Substitutions in a minibinder against a Bacillaceae 4Fe-4S dicluster domain-containing protein

The surface covered by the binder was a short, largely hydrophobic helix and its flanking loops, together with a neighbouring helix and a tyrosine-bearing loop near the C-terminus. It belonged to a 4Fe-4S dicluster domain-containing protein from Bacillaceae, of which the sequence below may be a single domain. All structures and changes in binding described here were predicted computationally, and none was measured.

Target sequence: MTSQWMFYIDLNKCINCKSCEMACNEYNALNGVYRRKVISYDTELSETNVHLSISCNHCRNPVCVLICPENNFQKRQDGIVIHNSTNCKSCKRCMKACPFHALKLNPKTNRADKCNFCVERIDKGLKPVCIENCLTGALSMIKVNTNNIKSYTLNNLNIPIVKYTNPSIFIFEKQKGQIFLREGCNPI

Starting binder sequence: DDDDAFDFAYRLAERIRAAVKRNRRDKARRLLRRFTVIIRRNARDKRFRHFFEVLPVLRPKLRRQ

The 65-residue binder met the target with its first and third helices. Binder Y10, A13, F51 and V54 gathered around target L66, while binder F6 and R47 lay against target Y164. Each design was made from, and compared with, the best design so far. Substituted positions always refer to the binder.

The first design changed E to N at position 53, where the glutamate had grazed target I67. It ranked worse and was set aside. No reliable pose was obtained, and so slight an original contact did not explain the loss.

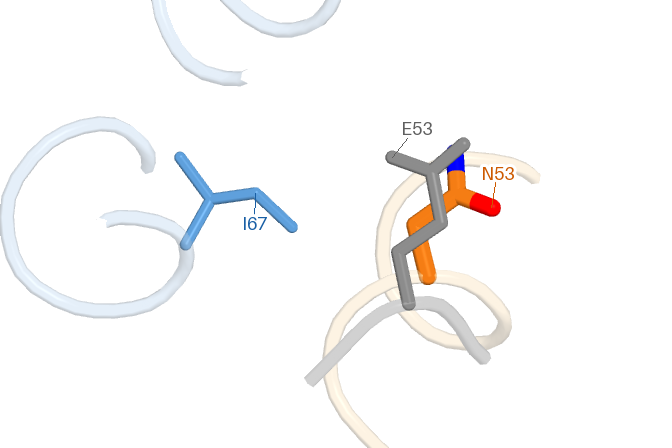
E to N at position 53 near target I67, with the old side chain in gray, the new one in orange and target residues in blue. Dashes in these pictures mark polar contacts in a single prediction; the text follows the consensus of the predictions, so the two can differ.

D to N at position 3 replaced an aspartate with no persistent target contact. Predicted affinity rose, and the substitution was kept. N3 rested against target Y164 and hydrogen-bonded to its backbone, while binder D7 gained a hydrogen bond to target N166. An amide can donate hydrogen bonds where a carboxylate cannot, which may have helped here.

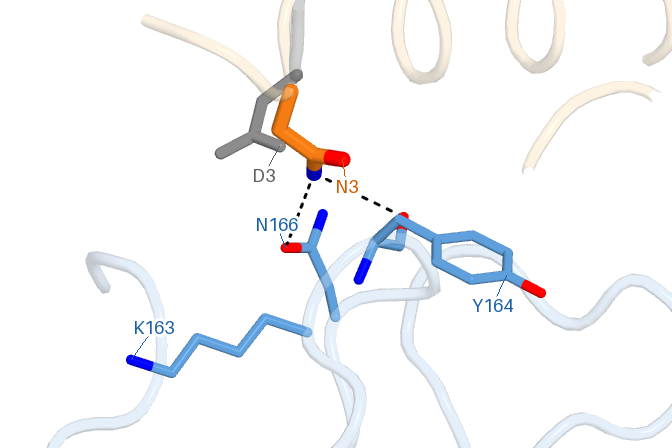
D to N at position 3, with target K163, Y164 and N166.

At position 61, where the lysine only brushed target N71, K was changed to V. The modelled interface deteriorated, and lysine stayed. Valine made no lasting contact, and binder N3 lost its backbone hydrogen bond to target Y164. The short side chain probably could not reach the target's polar groups.

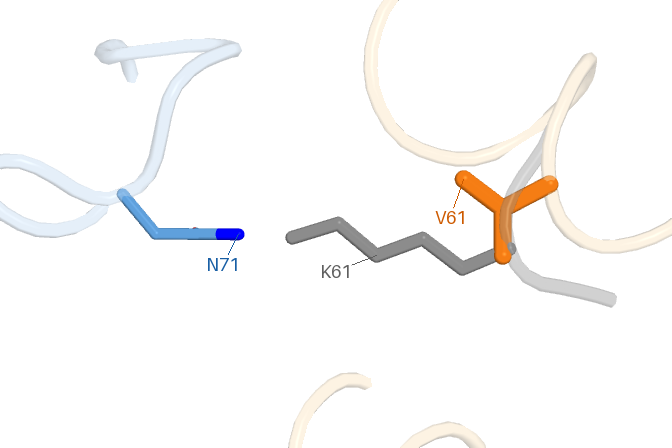
K to V at position 61, with target N71.

The next design combined Y to A at position 10 with R to E at position 17. The tyrosine had contacted target N61, P62 and L66 and hydrogen-bonded to the P62 backbone; the arginine had hydrogen-bonded to target N71 and the V65 backbone. The pair ranked far worse and was dropped. No dependable pose emerged. Losing the well-connected ring was a plausible cause, although the substitutions were not separated.

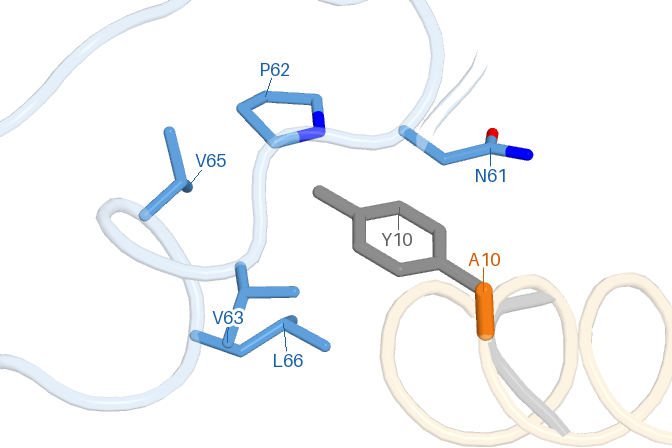
Y to A at position 10, with the variant laid onto the earlier pose beside target N61, P62, V63, V65 and L66.

F to W at position 6 altered a ring lying against target Y164 and T165. Predicted affinity was much higher, and this became the best design so far. Tryptophan preserved both contacts and also reached target N61. Its larger ring appeared to bridge two target loops that are distant in sequence.

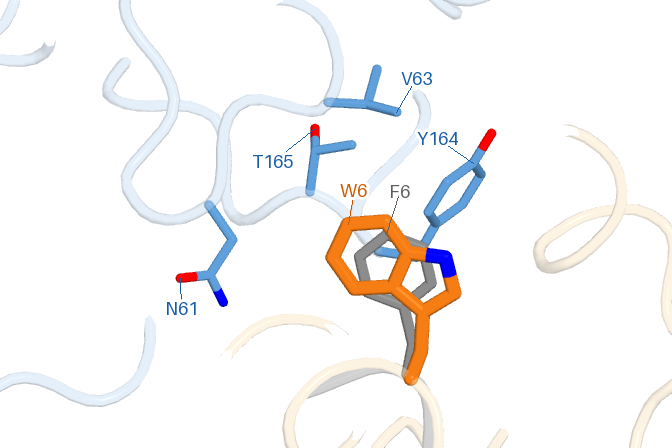
F to W at position 6, with target N61, V63, Y164 and T165.

Position 14, whose glutamate made only glancing contact with target L66, was changed from E to L. By the model, this design was far less likely to bind, and it was discarded. Leucine did settle against L66, but binder E53 lost contact with target I67. Added hydrophobic bulk here may have disturbed the seating of the two helices.

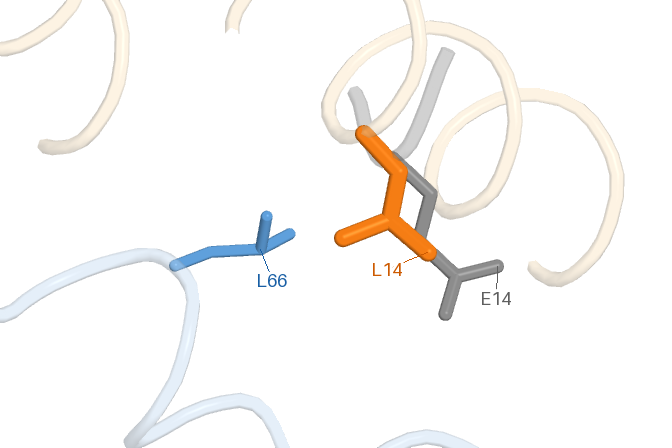
E to L at position 14, with target L66.

H to V at position 50 removed a histidine that touched target I67, K96 and A97 and hydrogen-bonded to the K96 backbone. The modelled interface improved, and valine was carried forward. It contacted target V63 instead; binder R17 gained contact with target V65, while binder E53 left target I67. A compact nonpolar group seemed to suit this hydrophobic spot, even at the cost of a hydrogen bond.

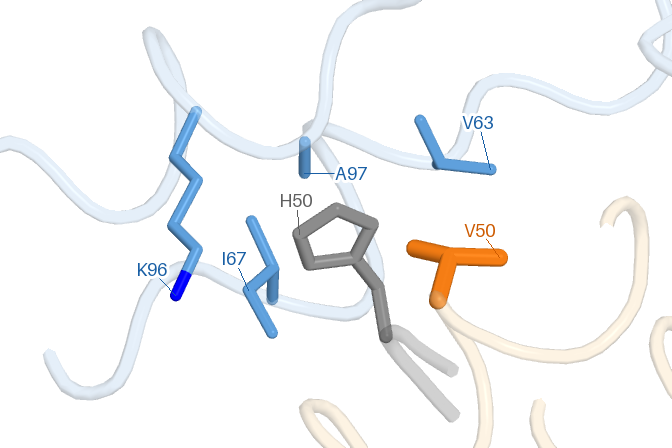
H to V at position 50, with target V63, I67, K96 and A97.

D to E at position 7 was then paired with R to K at position 17. The aspartate had hydrogen-bonded to target N61 and N166, and the arginine had lain along target V65 and L66 while bonding to N71. Predicted affinity was essentially unchanged, and neither was adopted at this stage. E7 kept only the N166 bond. K17 retained L66 and N71 and hydrogen-bonded to the V65 backbone, so these conservative replacements apparently did similar work.

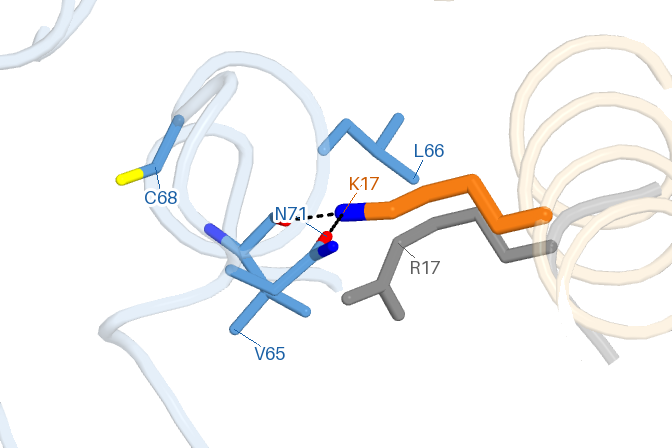
R to K at position 17, with target V65, L66, C68 and N71.

Another design joined A to K at position 13 with V to I at position 57. The alanine had touched target L66, and the valine target I67 and P69. Predicted affinity fell sharply, and both were rejected. K13 still met L66, but I57 kept only P69. Binder V50 gained target L66 and I67, whereas binder D7 lost its bond to target N166 and binder R17 lost target V65 and N71. Either larger side chain could have shifted the helices.

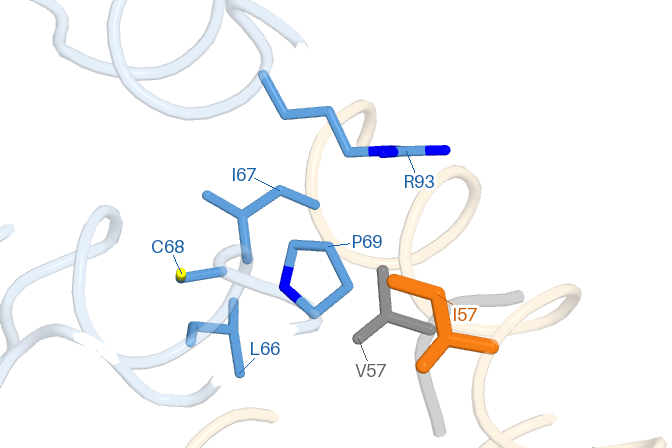
V to I at position 57, with target L66, I67, C68, P69 and R93.

R to F at position 47 replaced an arginine resting on target Y164. The design ranked far worse and was not retained. The binder adopted a different pose, in which phenylalanine had no stable target contact. A flexible, positively charged chain may have suited the tyrosine ring better than a second rigid ring did.

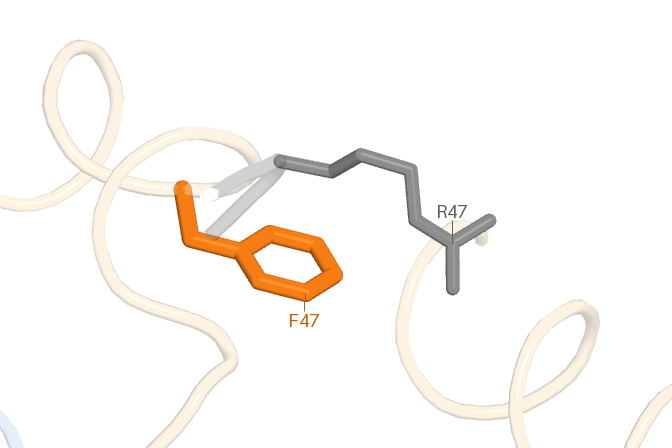
R to F at position 47, with the old binder laid onto the new pose and no target residue close enough to be drawn.

The valine at position 57, in contact with target I67 and P69, was next changed from V to F. Predicted affinity was lower, so valine remained. Phenylalanine touched target P69 and R93 but not I67. Binder V50 picked up target I67, and binder R17 lost target V65, suggesting that the ring was accommodated only by a shift in fit.

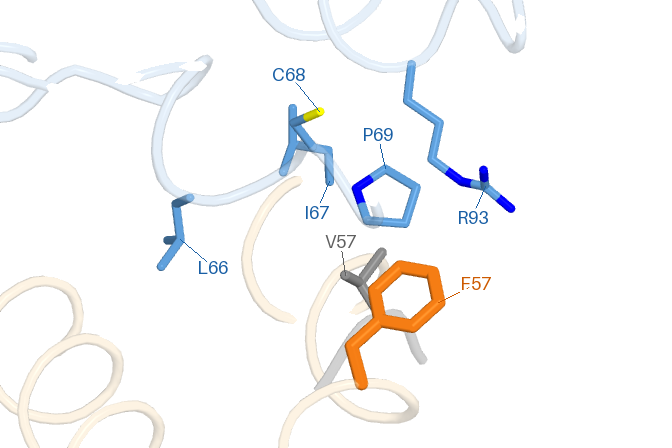
V to F at position 57, with target L66, I67, C68, P69 and R93.

V to N at position 57 put a polar amide in place of the same contacts with target I67 and P69. The modelled interface deteriorated, and the design was set aside. Asparagine merely skimmed target I67, P69 and R93. Taken with the larger replacements, this suggested that the site favored a side chain both small and nonpolar.

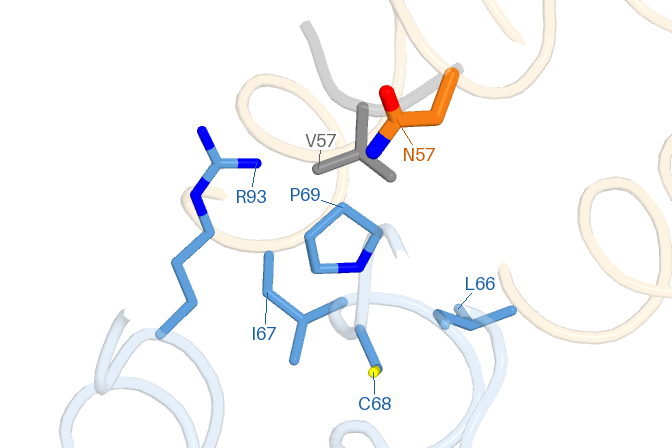
V to N at position 57, with target L66, I67, C68, P69 and R93.

D to E at position 7 returned, now with P to E at position 60. The aspartate had bonded to target N61 and N166; the proline had no regular target contact. This design ranked better, and both substitutions were kept. E7 bonded only to N166, and E60 stayed clear of the target. Binder K61 gained contact with target P69 and a hydrogen bond to the C68 backbone, while binder F51 left target L66. Removing a proline may have regularized the third helix and repositioned K61, but neither substitution was tested alone.

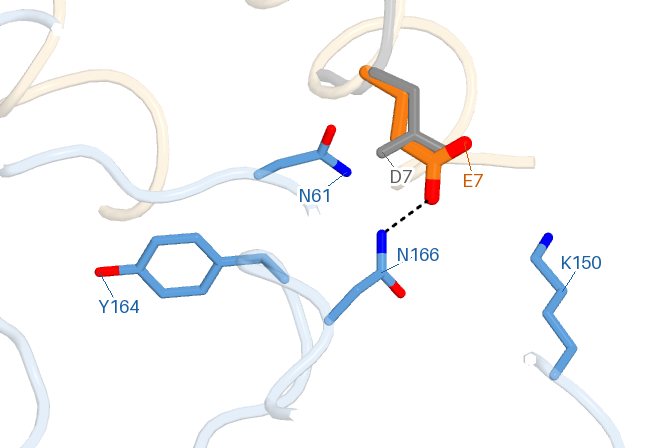
D to E at position 7, with target N61, K150, Y164 and N166.

E to W at position 14 was combined with V to W at position 50. The glutamate had been at the fringe of target L66, and the valine against target V63 and A97. Predicted affinity dropped steeply, and the pair was abandoned. W14 contacted target V65 and L66, and W50 target V63 and L66. Binder R17 lost L66, and binder K61 traded its C68 bond and P69 packing for a bond to the target P69 backbone. The two rings probably crowded L66, though their separate effects were unknown.

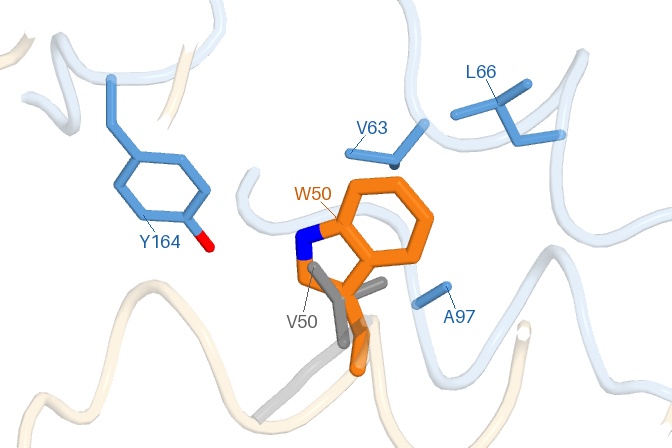
V to W at position 50, with target V63, L66, A97 and Y164.

R to K at position 47 exchanged the arginine lying on target Y164 for another basic residue. The ranking was about the same, and arginine was retained. Lysine preserved the contact, consistent with either long, positive side chain serving beside this ring.

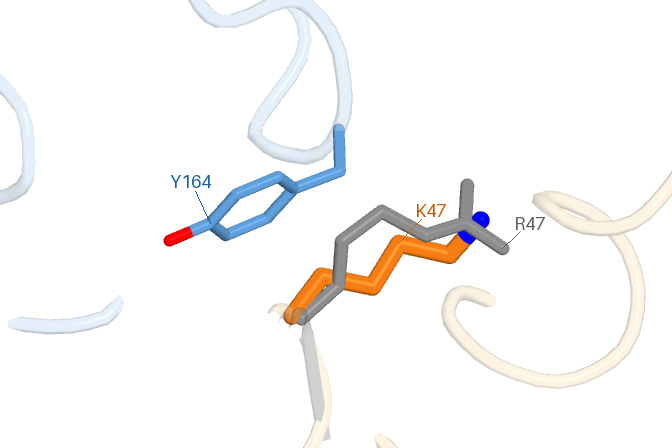
R to K at position 47, with target Y164.

R to D at position 17 reversed the charge of a residue that contacted target V65 and L66 and hydrogen-bonded to N71. Predicted affinity hardly moved, and the substitution was not adopted. Aspartate only grazed N71, so the arginine's contacts apparently contributed little. This also pointed toward the tyrosine as the cause of the earlier loss at positions 10 and 17, without proving it.

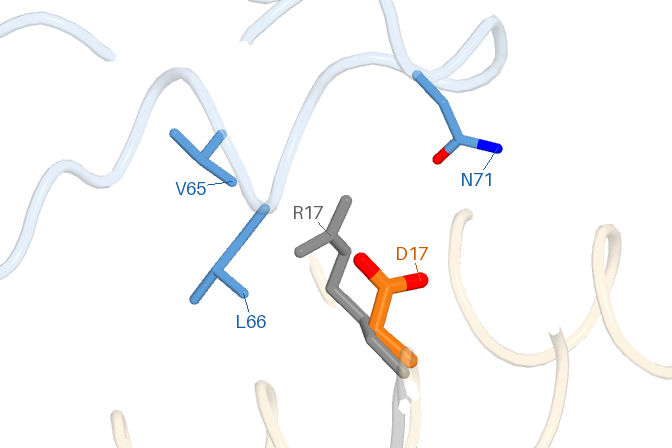
R to D at position 17, with target V65, L66 and N71.

K to R at position 61 replaced a lysine that touched target P69 and hydrogen-bonded to target N71 and the C68 backbone. The design was about as likely to bind, by the model, and lysine was left in place. Arginine kept the C68 bond and lay against N71, while binder R17 lost target L66. Either long hydrogen-bond donor seemed able to reach this loop.

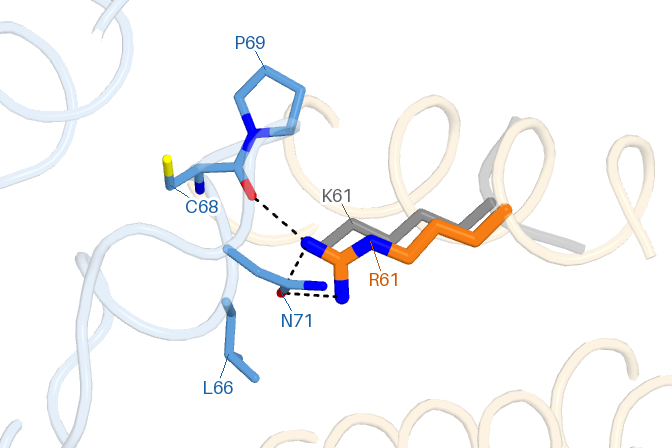
K to R at position 61, with target L66, C68, P69 and N71.

The best design overall carried D to N at position 3, F to W at position 6, D to E at position 7, H to V at position 50 and P to E at position 60. It ranked far better than the starting binder, and its interface was predicted with confidence.

Final binder sequence: DDNDAWEFAYRLAERIRAAVKRNRRDKARRLLRRFTVIIRRNARDKRFRVFFEVLPVLREKLRRQ

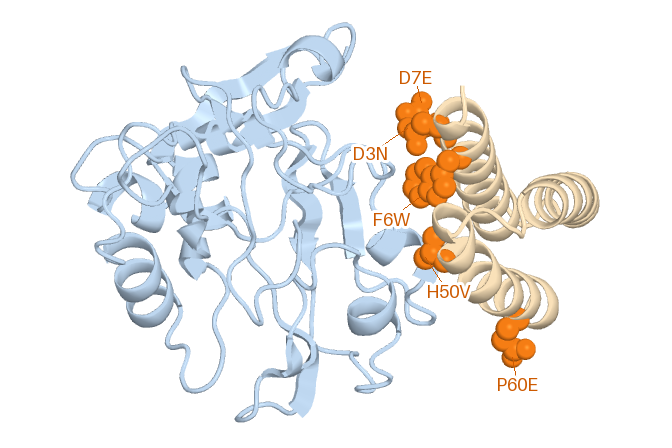
The final complex, with the target in pale blue, the binder in pale orange and side chains differing from the start as orange spheres.

On the first helix, the predictions favored tryptophan at position 6, spanning target N61, V63, Y164 and T165, and asparagine at position 3 beside target Y164. Binder Y10 against target N61, P62 and L66 was probably important as well, and an acidic residue at position 7 bonded to target N166. On the third helix, they favored compact nonpolar residues at positions 50 and 57, which with binder V54 covered target V63, L66, I67, P69 and A97. Long basic side chains suited position 47 beside target Y164 and position 61 at the target loop from C68 to N71, whereas position 17 tolerated a reversal of charge.

The predictions disfavored hydrophobic bulk at position 14, phenylalanine at 47, asparagine at 53, a large ring or polar amide at 57, and valine at 61. Lysine at 13 and tryptophan at 50 were also suspect, although each was tested only in a pair. Around target L66, the model favored keeping the existing close fit over adding larger side chains.